# Fitting a Two-Helix Minibinder to *Kurthia* Acylphosphatase

The target is acylphosphatase from *Kurthia*; the sequence may cover one domain of it.

Target sequence: MGRLSKWRDDYIVWHANRAQLPPYFEGEHCTQKIRFSGRVQNVGFRLELATLAKRLPLTGTVYNLENGDVEAILQGPSTAIHYVIAHMHQLKRAKVKKITSYELSPIAATKFDITPS

Starting binder, the first template: NKKKELKKLEKKYKKLMKKYKKAKKKAAAEAAKAGGQSEDHREYQNYDILVIELSAQMIIVAHRYRKVAAQ

The two are predicted to dock like this:
């Protein structure tokens, strides 16, 4: 990873860590597969999402799809999942045009990771 | 002071609540025009996102109110 990639990653992490979050999370615990469509790859989307999710009571993963979408599996309180969705929708570096979700059965994940593509 | 800050937070919460109720009504109208969503599949529209954001802000303000009130 080059020096410019490290500085870009540091900015993305800094930006995600500045988000003001609720002090507690309500709602039913669930597992959702979220698909983000638009200009969402190669803009630090996965790193922003993962950094934000690690500040929340969420487990799961995020990865790129070959069709240009980004997909995340988020498990935890539904309000925490919604905060991730709203934050990523408003991300100025990206252009999110469509967001869809599907409910999944619980997964065994104990933390939140980026899945390398 | 404490009483002045509590009044400011209460006013902010009431303003957010009005925006939230309006956004929820628009989100429901938008969903009705789209023909509904399946139980296990959902597409998020702009007013759905606004509802989520306003809900988050209300929770943050309410929490701060309780913390100031407990001082």
């Amino acid at each position: 990873m080059g020096r410019l990639s490290k500085w870009r990653d540091d900015y993305i992490v800094w930006h995600a860590n500045r988000a003001q979050l609720p002090p507690y999370f309500e709602g039913e615990h669930c597992t959702q597969k979220i698909r983000f469509s638009g200009r969402v790859q190669n803009v630090g989307f996965r790193l922003e999402l993962a950094t934000l999710a690690k500040r929340l009571p969420l487990t799961g993963t995020v990865y790129n799809l070959e069709n240009g979408d980004v997909e995340a599996i988020l498990q935890g309180p539904s309000t925490a999942i919604h905060y991730v969705i709203a934050h990523m929708h408003q991300l100025k570096r990206a252009k999110v045009k469509k967001i869809t979700s599907y409910e999944l059965s619980p997964i065994a994940a104990t933390k939140f990771d980026i899945t390398p593509s | 002071n404490k009483k002045k800050e509590l009044k400011k937070l209460e006013k902010k919460y009431k303003k957010l609540m009005k925006k939230y109720k309006k956004a929820k009504k628009k989100a429901a109208a938008e969903a009705a025009k789209a023909g509904g969503q399946s139980e296990d599949h959902r597409e998020y529209q702009n007013y759905d996102i606004l509802v989520i954001e306003l809900s988050a802000q209300m929770i943050i303000v309410a929490h701060r109110y309780r913390k100031v009130a407990a001082q």

Every structure and every binding outcome below is computed by a model, not measured at the bench.

## R42Y and Y44F

Both replacements lie in the binder's loop before its second helix. R42 bonds to the target's S101 through its backbone only. Y44 packs against the target's H82, I85 and I99, shares a backbone hydrogen bond with I99, and makes a further hydrogen bond to H82.

The R42Y and Y44F variant is predicted to bind the target better, and it becomes the template. F44 keeps the packing and the backbone bond but gives up the hydrogen bond to H82. A plausible reason is that a purely nonpolar ring suits this largely greasy contact, though R42Y may contribute too.

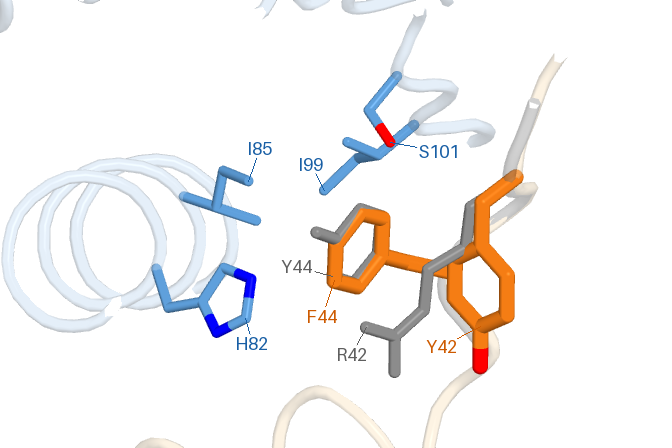
Close-up of R42Y and Y44F beside the target's H82, I85, I99 and S101, with old side chains gray, new ones orange and target residues blue. These views use one predicted model apiece and draw its polar contacts as dashes; some don't hold up in repeat predictions, and the text doesn't count them.

## H41F and Y42F

The binder's H41 packs on the target's T100 and Y102. Its neighbor Y42 holds S101 by a backbone hydrogen bond.

Versus the template, this variant is probably an equally good binder, so the model gives no cause to change the template. F41 rests on the same two residues, and F42 keeps the backbone bond. The likely reason is that both replacements leave an aromatic ring where one already stood.

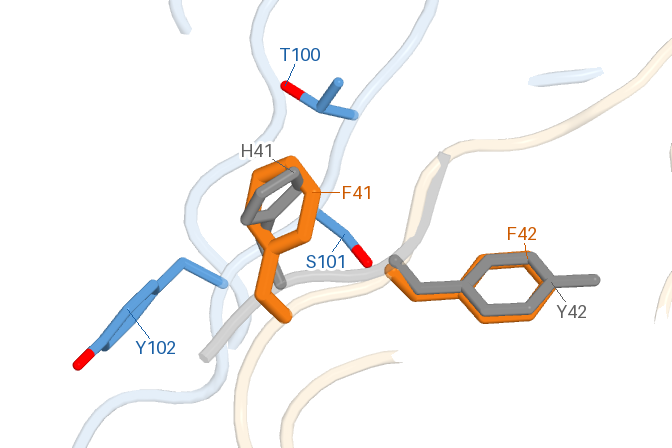
Close-up of H41F and Y42F near the target's T100, S101 and Y102.

## D40L and E43Q

D40, at the start of the binder's contact loop, only grazes the target's S101 and Y102. E43 packs along K98 and T100.

Once D40L and E43Q are made, the interaction with the target is predicted to be undermined, and the template stands. Yet L40 now packs on Y102, and Q43 keeps both of its neighbors. The contacts therefore do not explain the loss, and this pair alone cannot say which replacement causes it.

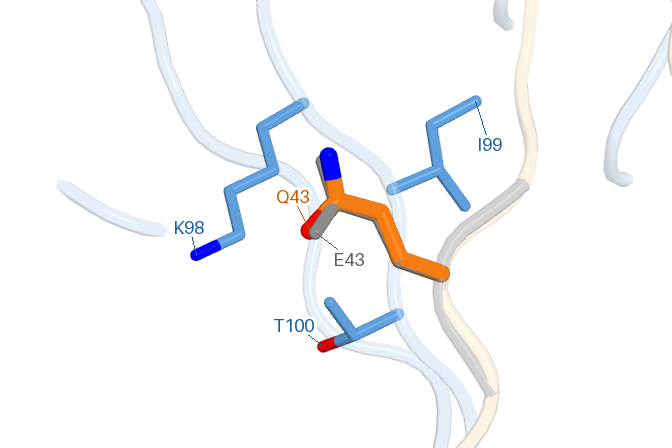
Close-up of E43Q beside the target's K98, I99 and T100.

## E43W and I59Y

E43 again starts out against the target's K98 and T100. I59, on the binder's second helix, packs into the loop formed by P22, P23 and Y24.

The E43W and I59Y variant is predicted to bind the target far worse, and it is set aside. The model cannot place either new side chain with confidence, so no new contacts can be read. Both replacements are bulky aromatics, and one or both may simply be too large for their sites.

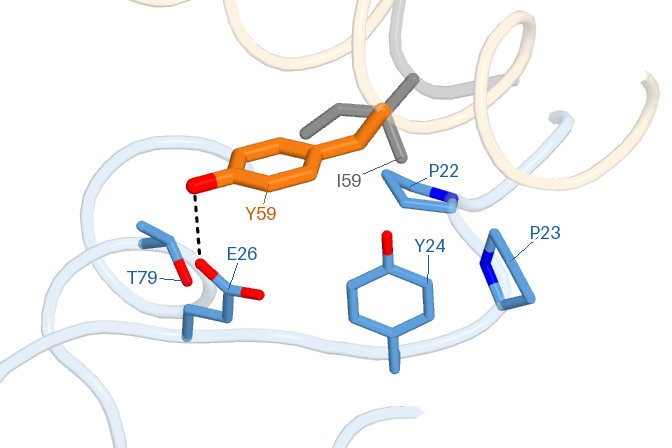
Close-up of I59Y near the target's P22, P23, Y24, E26 and T79.

## Y42S and I59P

Y42 contributes its backbone bond to the target's S101, while I59 packs on P22, P23 and Y24.

Versus the template, this variant is probably much the weaker binder, and the template is kept. S42 retains the backbone bond, but P59 reaches only P22. Contacts elsewhere go as well: H41 with T100, F44 with H82, and I49 with A86. Proline tends to disrupt a helix, which may be why the losses spread, although Y42S cannot be cleared.

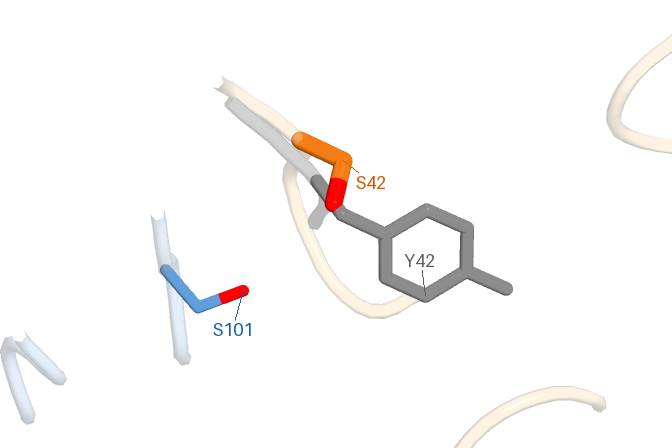
Close-up of Y42S beside the target's S101.

## E43K and R64Y

E43 lies against the target's K98 and T100. R64, on the second helix, has only slight contact with Q20.

Once E43K and R64Y are made, the interaction with the target is predicted to be severely undermined, and neither is carried forward. K43 touches the same two residues, and Y64 still has only a slight contact. The probable reason is charge: the replacement sets a positive side chain against the positive K98. R64Y may add to the cost.

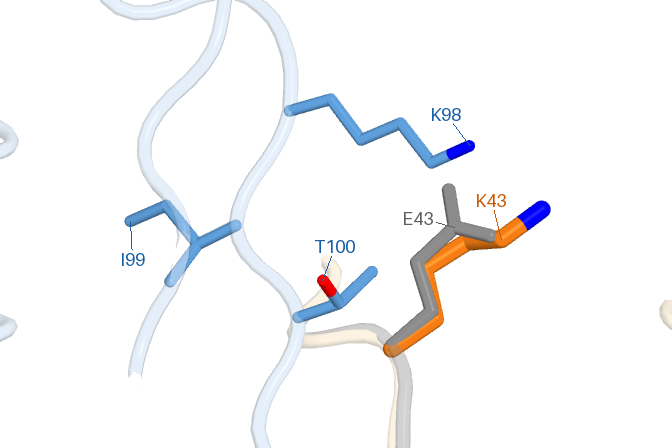
Close-up of E43K beside the target's K98, I99 and T100.

## E39S and E53L

The binder's E39 has no steady contact with the target. E53, on the second helix, lightly touches A86 and Q90 on a target helix.

The E39S and E53L variant is predicted to bind the target better, and both replacements join Y42 and F44 in the template. S39 remains without contact, whereas L53 packs firmly on A86 and Q90, and A56 gains packing on P22. Leucine probably helps by offering A86 a nonpolar partner in place of a charge, though the pair was not separated.

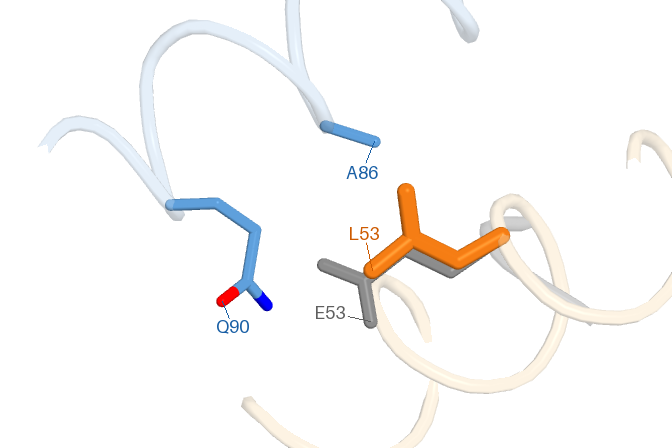
Close-up of E53L beside the target's A86 and Q90.

## I49V and H63F

I49 packs on the target's A86 and H89. H63, farther along the same binder helix, packs on P23.

Versus the template, this variant is probably the weaker binder, and the template does not change. V49 and F63 keep their predecessors' partners, and D40 even gains packing on Y102. Valine is smaller than isoleucine and may fill its site less well, but H63F could equally be responsible.

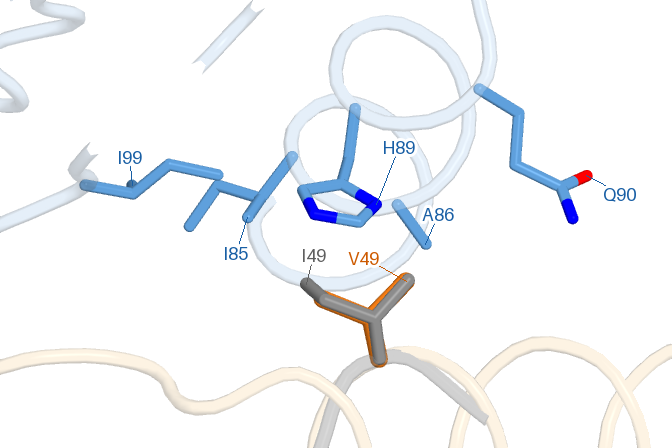
Close-up of I49V near the target's I85, A86, H89, Q90 and I99.

## D40I and I49A

D40 has its light contact with the target's S101 and Y102, and I49 its packing on A86 and H89.

Once D40I and I49A are made, the interaction with the target is predicted to be undermined, and both are dropped. I40 forms a backbone hydrogen bond with E103, A49 still meets A86 and H89, and N46 adds packing on H89. Alanine offers much less nonpolar surface than isoleucine, which may outweigh those gains; D40I remains a second suspect.

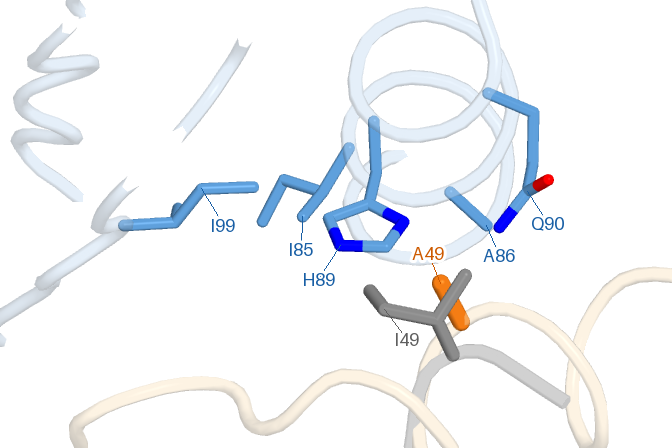
Close-up of I49A near the target's I85, A86, H89, Q90 and I99.

## Y42N and N46S

Y42 holds the target's S101 through its backbone. N46, at the beginning of the second helix, makes a hydrogen bond to H89.

The Y42N and N46S variant is predicted to bind the target worse, and the template stays in place. N42 preserves the backbone bond, but S46 has no steady contact with the target. Losing the hydrogen bond to H89 is the likeliest reason, with Y42N a possible contributor.

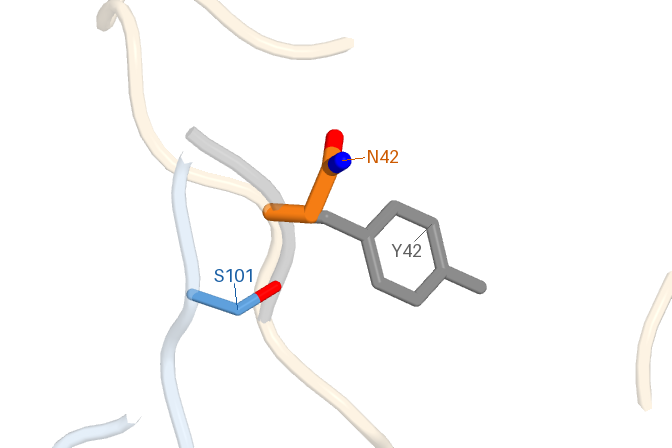
Close-up of Y42N beside the target's S101.

## D40N and I49L

D40 brushes the target's S101 and Y102; I49 packs on A86 and H89.

Versus the template, this variant is probably the weaker binder, and it goes no further. N40 gains a backbone hydrogen bond with E103, and L49 keeps both of its partners. Leucine matches isoleucine in size but not in shape, so a poorer fit is possible. The contacts themselves do not settle the matter.

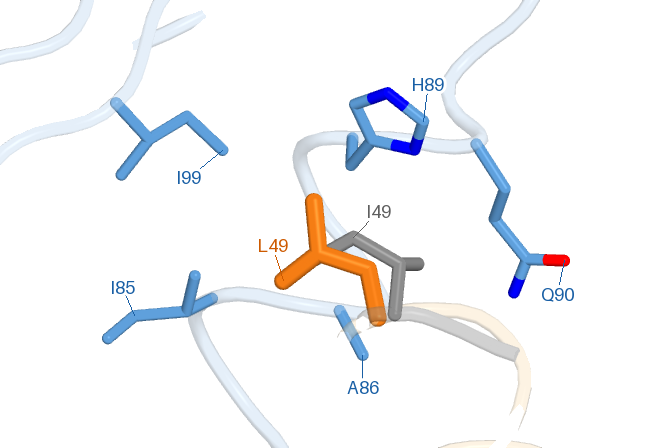
Close-up of I49L near the target's I85, A86, H89, Q90 and I99.

## E43Q and R66K

E43 packs on the target's K98 and T100. R66, near the end of the second helix, has only a faint contact with Y24.

Once E43Q and R66K are made, the interaction with the target is predicted to be preserved as in the template, which remains unchanged. Q43 keeps its packing, while K66 lets go of Y24. Glutamine is close to glutamate in size and brings no positive charge toward K98, which may be why it is tolerated.

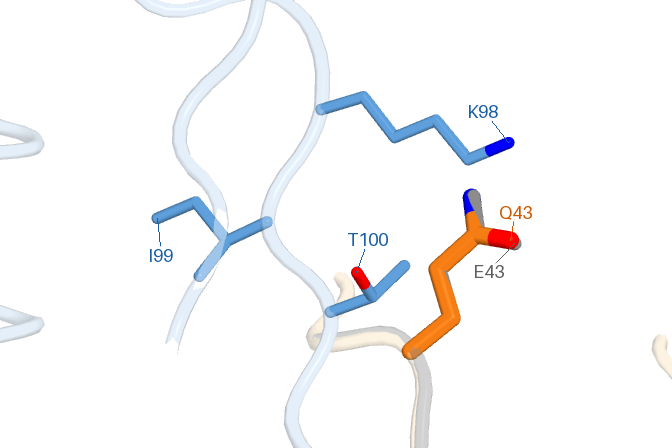
Close-up of E43Q beside the target's K98, I99 and T100.

## D40F and Y42H

D40 sits lightly by the target's S101 and Y102, and Y42 makes its backbone bond to S101.

The D40F and Y42H variant is predicted to bind the target far worse, and the template is retained. F40 touches S101, Y102 and E103, but only slightly, and H42 keeps the backbone bond. Nothing in these contacts accounts for so large a loss or assigns it to either replacement.

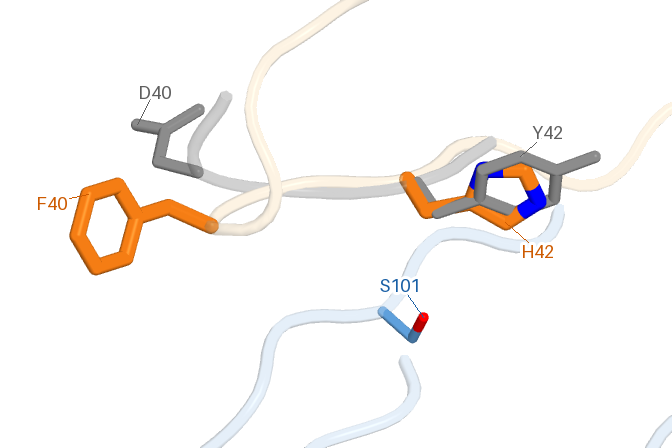
Close-up of D40F and Y42H near the target's S101.

## Y42F and Q57L

Y42 is bonded to the target's S101 by its backbone. Q57, on the second helix, has no steady contact with the target.

Versus the template, this variant is probably much the weaker binder, and neither replacement is kept. F42 holds S101 as before and L57 touches nothing steadily, but H41 loses its packing on T100. That seems too little to explain the drop. Y42F was harmless beside H41F in the earlier template, so suspicion leans toward Q57L.

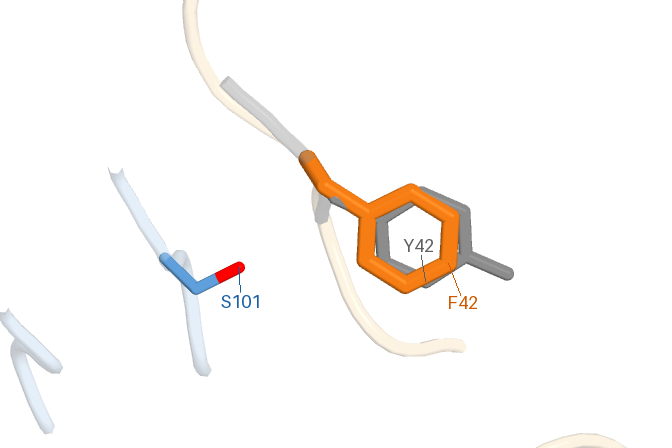
Close-up of Y42F beside the target's S101.

## H41F and E43Q

H41 packs on the target's T100 and Y102, and E43 on K98 and T100.

Once H41F and E43Q are made, the interaction with the target is predicted to be preserved as in the template, which stays as it is. F41 and Q43 keep all their predecessors' partners, and D40 gains a backbone hydrogen bond with E103. Similar shapes at both positions probably explain the even result.

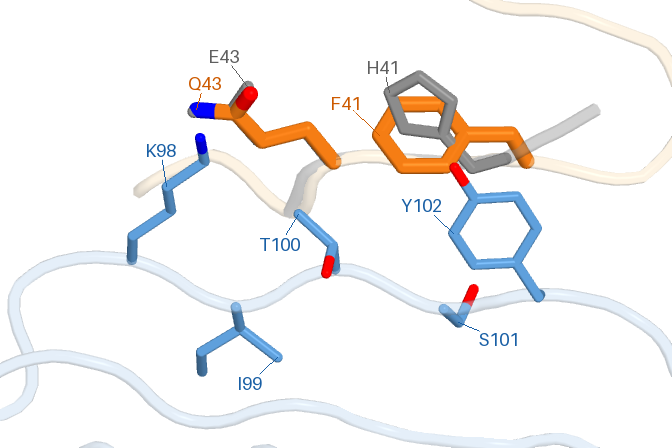
Close-up of H41F and E43Q near the target's K98, I99, T100, S101 and Y102.

## D40S and H41Q

D40 has its slight contact with the target's S101 and Y102, beside H41 packed on T100 and Y102.

The D40S and H41Q variant is predicted to bring no gain and no loss, so the template is not replaced. S40 forms a backbone hydrogen bond with E103, while Q41 touches T100, S101 and Y102 only lightly. The new bond may offset the weaker packing.

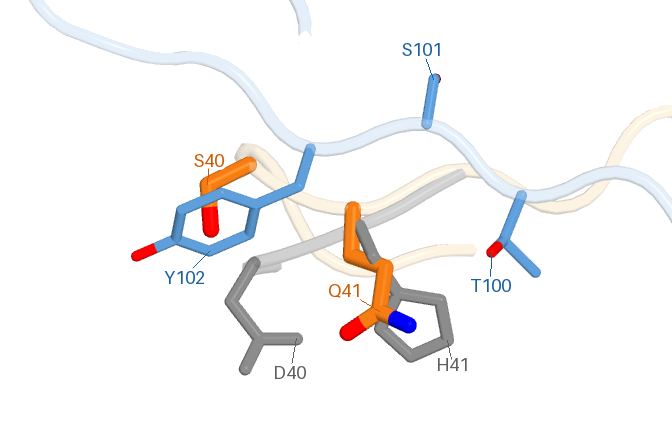
Close-up of D40S and H41Q near the target's T100, S101 and Y102.

## The final design

The best design is the E39S and E53L variant, which also carries R42Y and Y44F. It is predicted to bind far better than the starting binder.

Final binder: NKKKELKKLEKKYKKLMKKYKKAKKKAAAEAAKAGGQSSDHYEFQNYDILVILLSAQMIIVAHRYRKVAAQ

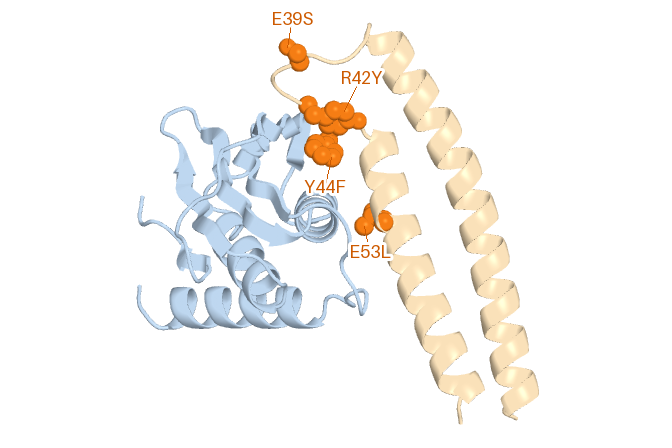
The whole complex, with the target pale blue, the binder pale orange, and the side chains that differ from the start shown as orange spheres.

## What this target wants from a binder

The predictions favor a nonpolar face on the binder's second helix. I49 and L53 cover A86 with H89 and Q90, I52 packs on H82 and A86, and I59 and I60 meet the loop from Q20 to Y24. Valine, alanine and leucine at position 49 all appeared in weaker variants, each with a second replacement. At 59, tyrosine and proline both accompanied large losses.

In the loop, F44 suits the site formed by H82, I85 and I99. Position 42 works mainly through its backbone, which every replacement preserved, so its side chain has no clear rule. Position 41 accepts phenylalanine, and glutamine in the one pair tried. Position 43 tolerates glutamate or glutamine; lysine, facing K98, is best avoided, and tryptophan is doubtful.

N46 is worth keeping for its hydrogen bond to H89. At position 40, leucine, isoleucine, phenylalanine and asparagine all came with predicted losses, while serine did not. Leucine is the clearest suspect, since its partner E43Q proved harmless elsewhere. Finally, a position without contacts is not automatically free to change, as the Q57L pair warns.